Engineer: A tryptophan stands out in this site on Nu1, a phage DNA packaging protein from an unclassified Methylobacterium. Our sequence may cover just one domain.

The target is: MTEVVSRNDLANQLGVSLPTVDSWVRRGCPILKPGRRGVAAQFDLRAVRGWVERYISTGRVVRHEGQTFQLPSNEQALLVKAFGHLIKEHYSRIAEAAFAMGLTSKQIFALEYVSATHIGECMADYLAENGISDFVMDRYNKPNTEPDWDRVAAMRGEAYDHDDFERYFNEVQERIVRLPRTGEA

The starting minibinder is: MSEELSREYFRLNEEIDELFEKIVSGDSPDNEALVRRKKEAEAELDKVADLLAEAYKREQAEAR

Predicted starting complex, target first:
């Protein structure tokens, strides 16, 4: 009847990265059962497909005076490489700071994905506002740029448990969605 | 060569977008093949993008 999938299965079946799924959730992608009591979040694949189809069909390209600009390929390529570099450096720098602040590996995990998602969204929105094609996070947030979570957890004397870490992250995301929007400038 | 790379860059982007639309629609009988091809095209695009970015940097350095 309903094809229920995890966050990771969803990403694999739609051919996108985990941060892209997280960005979709923040933007209203439906969750069938939110994570709790050690249970990972569940998604209805059909509902997600419908939502994504609507999401891409409404377009993210903001016309600049009724026009869409396409950068030369070499400039687009350089932007993609620069964003990939930024995301990779971001993971490293934030993890170091958060570790020094005494955060647990689970908290670092949540902070990394929340912030990486936000950075990707900000860049995509800015490019769209300037009439440039949407840069999907997938093109600059590759798996080889993500932290080695087993190693990060081990530095705290902890074990990485993907489902538990993902559950905690989903709880953080739900709290963020409920926060009032403040100080936009 | 730069012109050829540029055409391949845009062709790959177009292919990836078309594949994603088919993946999302769920109408294809072989979703796994679509996802596999999309990942292959993305890897090809990365290689083309690397070459384009390096060529751009070289041109800027030579122009002073």
């Amino acid at each position: 009847m309903t094809e229920v999938v995890s966050r990771n299965d969803l990403a694999n079946q739609l051919g996108v990265s985990l941060p892209t799924v997280d960005s979709w959730v923040r933007r209203g992608c439906p969750i069938l059962k939110p994570g709790r009591r050690g249970v990972a979040a569940q998604f209805d694949l059909r509902a997600v497909r419908g939502w994504v189809e609507r999401y891409i069909s409404t377009g993210r390209v903001v016309r600049h005076e009724g026009q869409t600009f396409q950068l030369p390929s070499n400039e687009q390529a350089l932007l993609v490489k620069a964003f990939g570099h930024l995301i990779k450096e971001h993971y490293s720098r934030i993890a170091e700071a958060a570790f020094a602040m005494g955060l647990t590996s689970k908290q670092i995990f949540a902070l990394e994905y929340v912030s990486a998602t936000h950075i990707g969204e900000c860049m995509a929105d800015y490019l769209a506002e300037n009439g440039i094609s949407d840069f999907v996070m997938d093109r600059y947030n590759k798996p080889n740029t993500e932290p080695d979570w087993d190693r990060v957890a081990a530095m705290r004397g902890e074990a990485y448990d993907h489902d538990d870490f993902e559950r905690y992250f989903n709880e953080v995301q739900e709290r963020i969605v409920r926060l009032p929007r403040t100080g936009e400038a | 060569m730069s012109e050829e790379l540029s055409r391949e860059y845009f062709r790959l982007n177009e292919e990836i977008d078309e594949l994603f639309e088919k993946i999302v629609s769920g109408d294809s009988p072989d979703n796994e093949a679509l996802v596999r091809r999309k990942k292959e095209a993305e890897a090809e695009l990365d290689k083309v993008a690397d070459l384009l970015a390096e060529a751009y940097k070289r041109e800027q350095a030579e122009a002073r």

How do they fit together?

Analyst: The binder lays two helices across the site, and its Phe20 meets that tryptophan, the target's Trp24. All structures and outcomes here come from computation, so ahead and behind describe predicted interfaces, never measured affinities.

Engineer: What happens with F20I and S25D, both in the first helix?

Analyst: The variant comes out behind the start in the prediction, without a reliable placement. Phe20 normally nestles among the target's Val16, Trp24, Val52 and Ile56, a hydrophobic patch that the smaller isoleucine may fill poorly. Ser25 only grazes the target's Arg49 and Glu53, though an aspartate there could repel the latter.

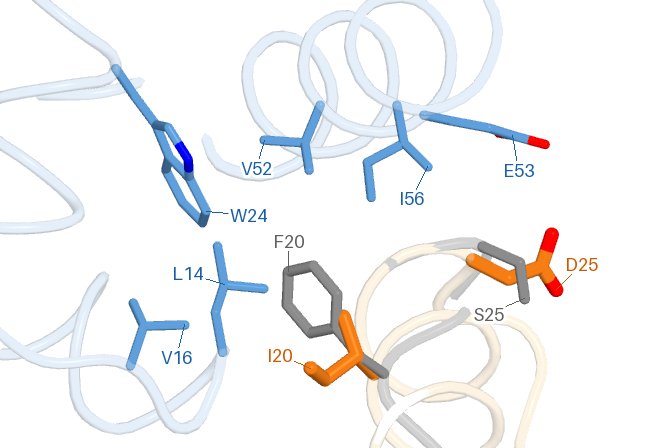
F20I and S25D near the target's Val16, Trp24, Val52, Glu53 and Ile56, with old side chains gray, new ones orange and target residues blue. Each close-up shows one of several predicted models, with close polar atoms joined by dashes; the text follows the consensus of the predictions, so the two can differ.

Engineer: How about V24E with L45V?

Analyst: That pair lands far behind, and its position is uncertain. The binder's Val24 rests against the target's Arg49, Val52 and Glu53, so glutamate would bring charge to a hydrophobic contact beside another acid. Leu45 hardly reaches the target's Arg139, making V24E the likelier cause.

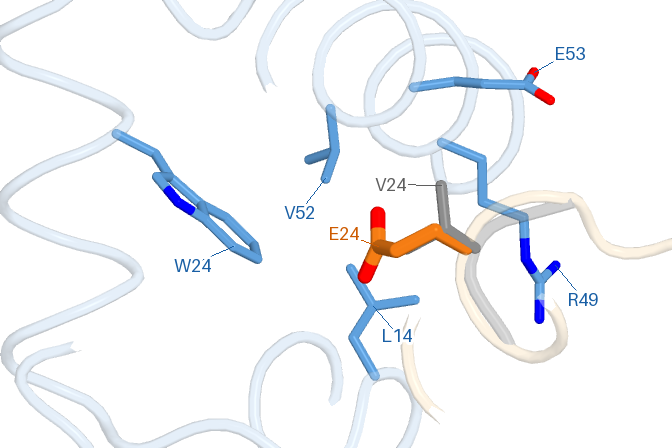
V24E laid onto the earlier design's pose, near the target's Arg49, Val52 and Glu53.

Engineer: And N31H with A53E, in the second helix?

Analyst: The prediction puts it behind, with no dependable pose. Asn31 hydrogen-bonds to the backbone of the target's Gln13, a geometry histidine may not reproduce. Ala53 touches the target's Leu78 and Lys81, and a glutamate might suit the lysine but sit badly against the leucine.

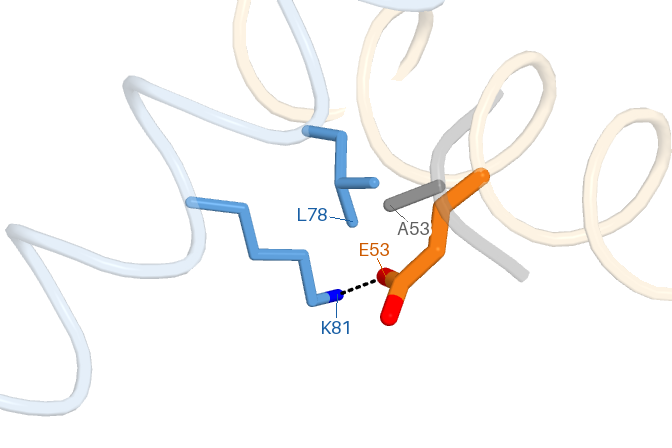
A53E beside the target's Leu78 and Lys81.

Engineer: What do F10W and A53D do?

Analyst: They come out far behind and leave the placement unresolved. Phe10 lies against the target's Gln70 and Ser73, where tryptophan could be too bulky. Aspartate again puts an acid by the target's Leu78, and it is a poor helix former.

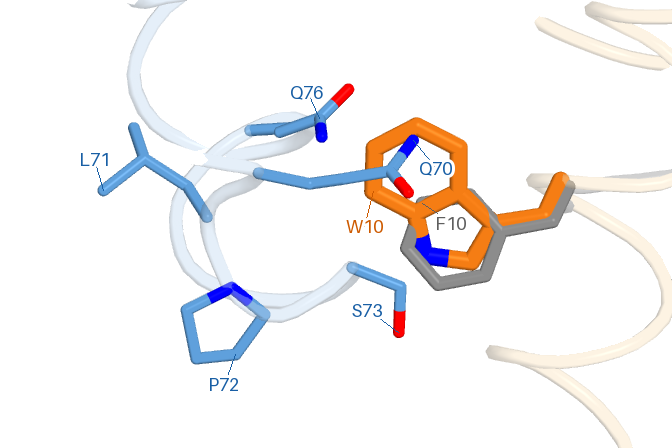
F10W laid onto the earlier design's pose, near the target's Gln70, Ser73 and Gln76.

Engineer: Where do S6L and K38S leave things?

Analyst: Far behind in the prediction, with no trustworthy arrangement. Leucine cannot make Ser6's side-chain hydrogen bond to the target's Ser73. Lys38 bonds to the backbone of the target's Gly15 and forms a salt bridge with its Asp138, and serine has neither that reach nor that charge.

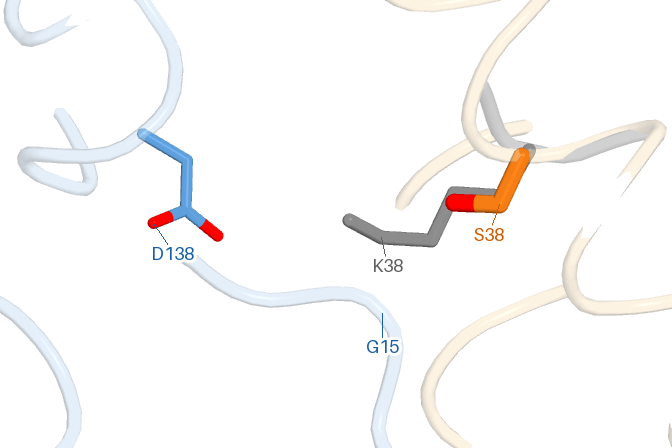
K38S laid onto the earlier design's pose, with the target's Gly15 and Asp138.

Engineer: What about F20Y, with G26A in the loop?

Analyst: This variant falls behind and cannot be placed with confidence. Tyrosine keeps the ring but adds a hydroxyl, which the hydrophobic patch around the target's Trp24 may not accommodate. Gly26 only brushes the target's Arg49, but losing its flexibility could strain the turn.

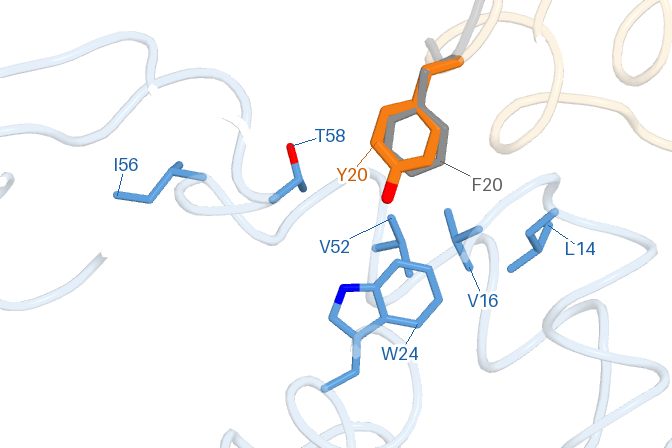
F20Y among the target's Val16, Trp24, Val52 and Ile56.

Engineer: How do S6M and I23L fare?

Analyst: They come out behind, with the docking unclear. Methionine gives up the hydrogen bond to the target's Ser73. Ile23 leans on the target's Leu14 and bonds through its own backbone to the target's Arg49. Leucine could keep that bond, but its different branching may alter the fit.

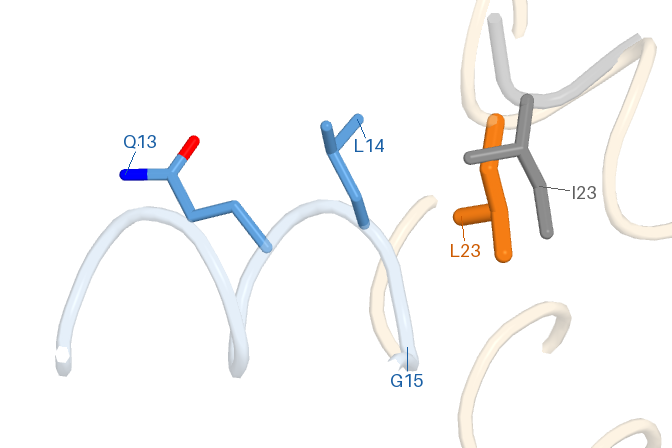
I23L near the target's Gln13, Leu14 and Gly15.

Engineer: And S6D with K39H?

Analyst: The pair comes out ahead in the prediction and becomes the best design so far. Asp6 keeps the hydrogen bond to the target's Ser73, now with a charged acceptor. Lys39 only skimmed the target's Asn12, whereas His39 settles against the target's Gly15, where the absence of a side chain leaves room for a ring. Either swap could be responsible, and both carry forward.

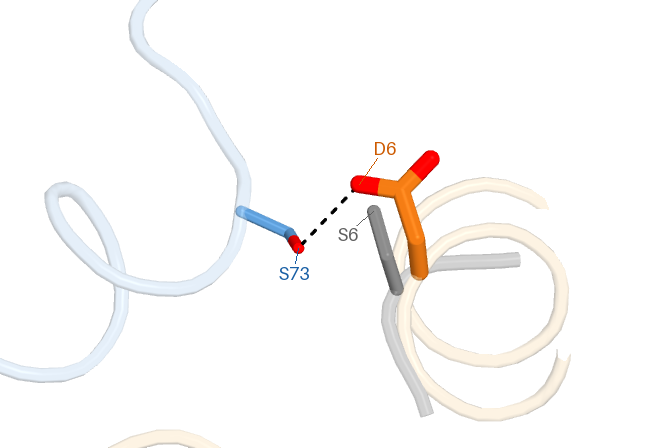
S6D beside the target's Ser73.

Engineer: On that design, what do K38R and E42M give?

Analyst: A variant that comes out behind. Arg38 retains the bond to the backbone of the target's Gly15. Glu42 sits near the like-charged target Asp138 but also forms a salt bridge with the target's Lys142, and methionine trades both for contact with the target's Arg139. The binder's Ile16 also reaches that arginine, and His39 gains a bond to the Gly15 backbone. Perhaps the lost bridge outweighs these gains.

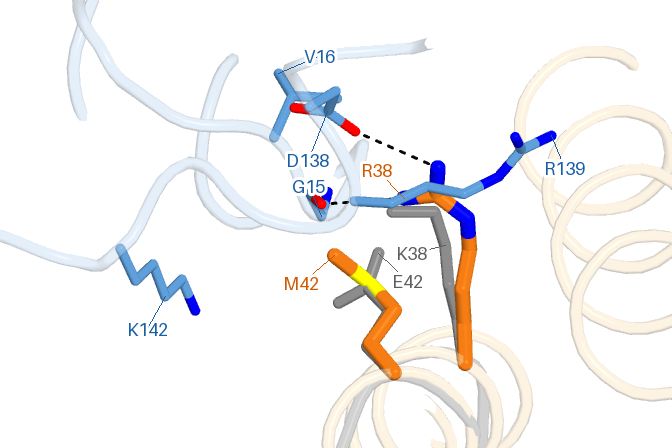
K38R and E42M with the target's Gly15, Asp138, Arg139 and Lys142.

Engineer: What about D6Y, S25K and E42Q together?

Analyst: They trail the best design so far. Tyr6 lies against the target's Ser73 and Asn74, bonding to the latter instead of the former. The binder's Tyr9 and Phe10 lose contact with Ser73, and Tyr9 loses its bond to the target's Gln76, so the new ring may displace its neighbors. Lys25 stays peripheral, and Gln42 gives up the bridge to the target's Lys142.

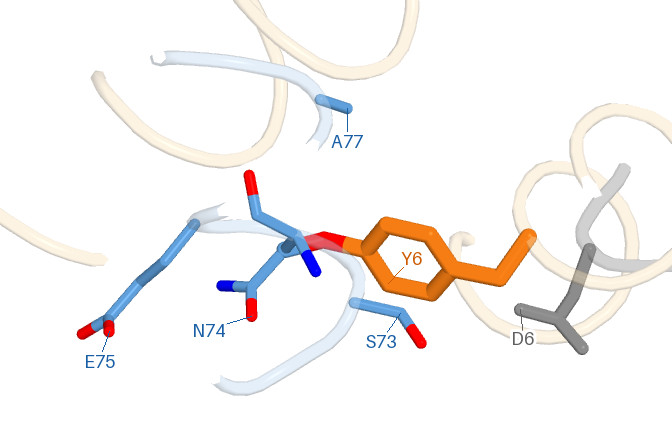
D6Y near the target's Ser73, Asn74 and Ala77.

Engineer: And E42K, A49L and L52K?

Analyst: Behind in the prediction, despite new contacts. Lys42 exchanges the bridge to the target's Lys142 for a bond to its Asp138 backbone and contact with its Arg139. Leu49 reaches beyond the target's Ala77 to Lys81 and Tyr140, while Lys52 leaves the target's Ser73 and bonds to its Asn74 and Pro72 backbone. The binder's Asp6 and Tyr9 shift toward the target's Leu71, losing their bonds to Ser73 and Gln76, which may be the cost.

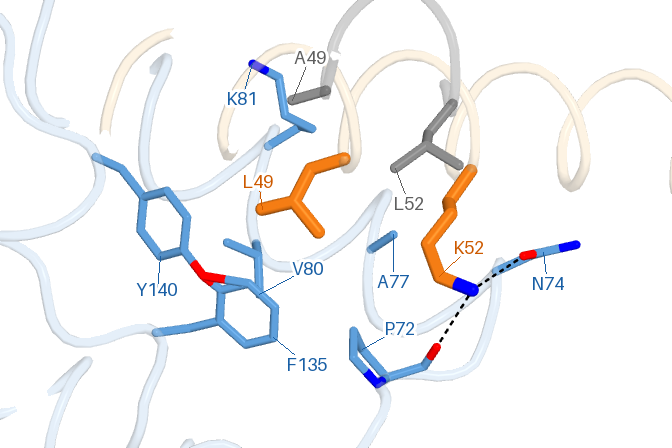
L52K and A49L near the target's Pro72, Asn74, Ala77, Lys81 and Tyr140.

Engineer: How does D6E with D50K turn out?

Analyst: It comes out far behind, lacking a credible pose. Asp50 forms a salt bridge with the target's Lys81, so lysine would turn attraction into repulsion. Glu6 keeps its charge but may be too long to bond neatly to the target's Ser73.

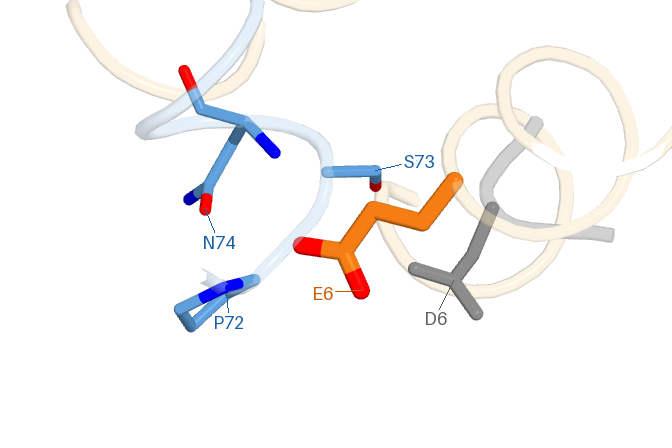
D6E laid onto the earlier design's pose, near the target's Pro72, Ser73 and Asn74.

Engineer: What about F20L, with H39K restoring the original lysine?

Analyst: The prediction places that variant behind. Leu20 still touches the target's Ile56 but loses Val16, Trp24 and Val52, suggesting that it cannot span the patch as phenylalanine does. Lys39 also drops the contact with the target's Gly15 and finds no lasting replacement.

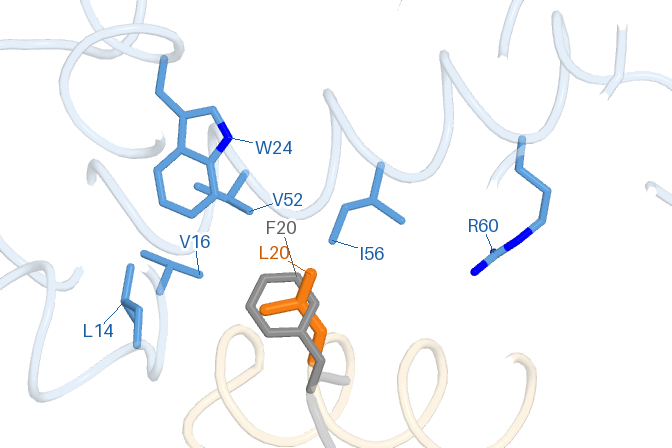
F20L with the target's Val16, Trp24, Val52 and Ile56.

Engineer: And Y9Q, F10R and E59L?

Analyst: Those end up far behind, with no settled placement. Tyr9 covers the target's Ser73 and Gln76 and bonds to the latter, while Phe10 covers its Gln70 and Ser73. Flexible polar chains probably cannot replace those broad rings. Glu59 makes only glancing contact with the target's Asn74.

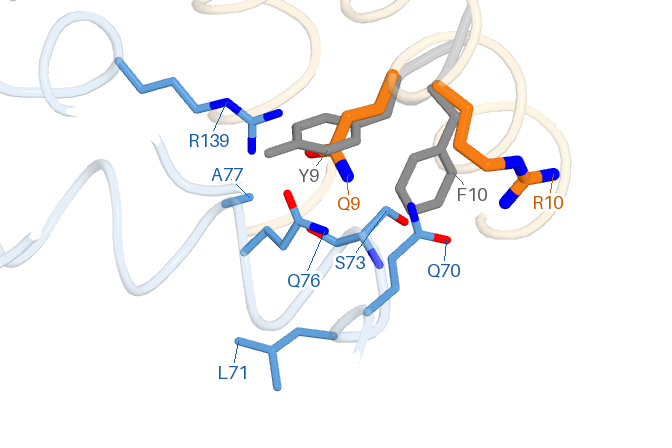
Y9Q and F10R laid onto the earlier design's pose, near the target's Gln70, Ser73 and Gln76.

Engineer: What comes of A53I and Y56F?

Analyst: They come out ahead, and both stay in the best design so far. Ala53 was touching just the target's Leu78, whereas Ile53 spans Ala77, Leu78 and Lys81. Phe56 keeps the target's Asn74 but lets go of Leu78, and the binder's Tyr9 gains the target's Ala77 while losing its bond to Gln76. Fuller hydrophobic packing at position 53 is a plausible reason, though the swaps are not separated.

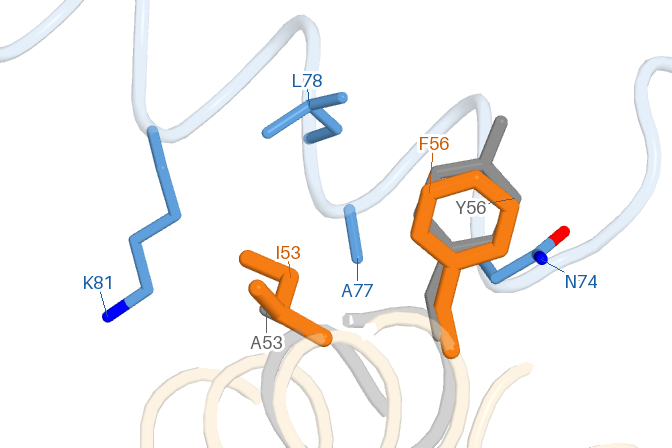
A53I and Y56F against the target's Asn74, Ala77, Leu78 and Lys81.

Engineer: What about D27E in the loop, with E32A and E44R in the second helix?

Analyst: This variant moves ahead in the prediction, so all three swaps join the best design so far. None of these positions holds a steady contact with the target before or after, so the contacts do not explain it. Reduced negative charge or a steadier helix is only a guess.

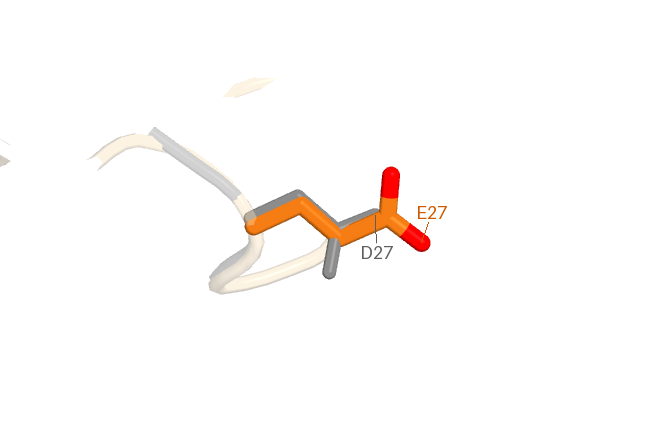
D27E, with no target residue close enough to be drawn.

Engineer: How do D6Y, F10I and V24A compare?

Analyst: They fall far behind. Tyr6 touches the target's Ser73 without the hydrogen bond, and Ile10 loses the target's Gln70 and scarcely reaches Ser73. The binder's Ala24 only grazes the target's Arg49, Val52 and Glu53, and its Leu52 slips off the target's Ala77. Both ends of the interface seem to loosen.

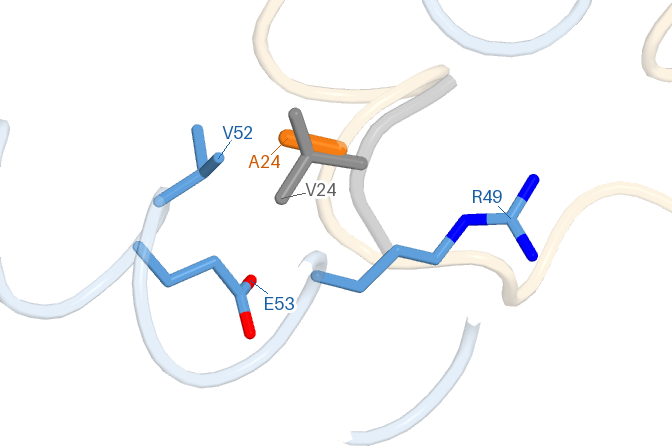
V24A near the target's Arg49, Val52 and Glu53.

Engineer: And F10M with L52S?

Analyst: That pair comes out behind. Met10 keeps the target's Gln70 but loses Ser73. The binder's Leu52 lay across the target's Ser73, Asn74 and Ala77, and serine is too short to do more than brush Ser73 and Asn74. Asp6 gains a bond to the Ser73 backbone, apparently too little to offset the lost packing.

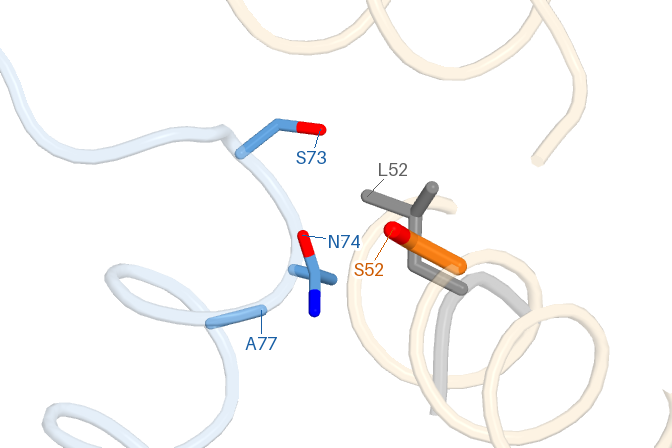
L52S near the target's Ser73, Asn74 and Ala77.

Engineer: Which design is best overall?

Analyst: The one carrying S6D, D27E, E32A, K39H, E44R, A53I and Y56F. It comes out far ahead of the start, with a confidently predicted interface.

Its sequence is: MSEELDREYFRLNEEIDELFEKIVSGESPDNAALVRRKHEAEARLDKVADLLIEAFKREQAEAR

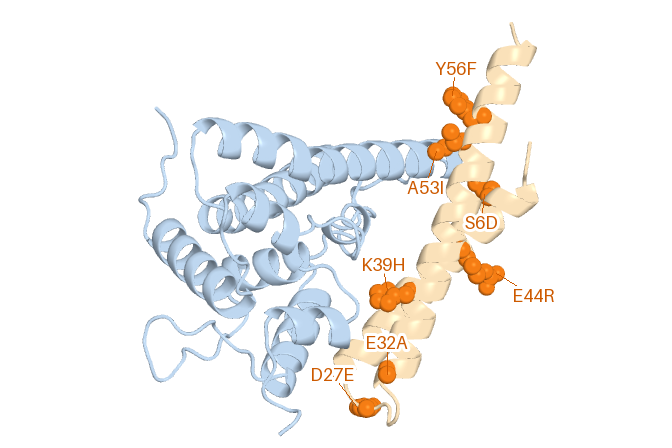
The whole final complex, with the target pale blue, the binder pale orange and side chains that differ from the start as orange spheres.

Engineer: So what does this target want from a binder?

Analyst: Every variant combines swaps, so single-position preferences are inferences. At one end, the predictions favor Phe20, Ile23 and Val24 on the binder, covering the target's hydrophobic surface around Leu14, Trp24 and Val52. At the other, they favor a short hydrogen-bonding residue such as Asp6 at the target's Ser73, rings at binder positions 9 and 10, and hydrophobic Leu52, Ile53 and Phe56 along the target's helix from Ser73 to Lys81.

Between those ends, the favored design sets Lys38 and His39 by the target's Gly15, with Lys38 also bridging to its Asp138. The binder's Asn13 and Asn31 bond to the target's Arg139 and Gln13 backbone respectively, and its Asp46 and Asp50 pair with the target's Lys81. Glutamate is preferred at binder position 42 over the replacements tried, despite the nearby target acid.

The predictions argue against replacing Phe20, shrinking binder positions 24 or 52, putting acids at 24 or 53, lengthening position 6, or facing the target's Lys81 with another positive charge.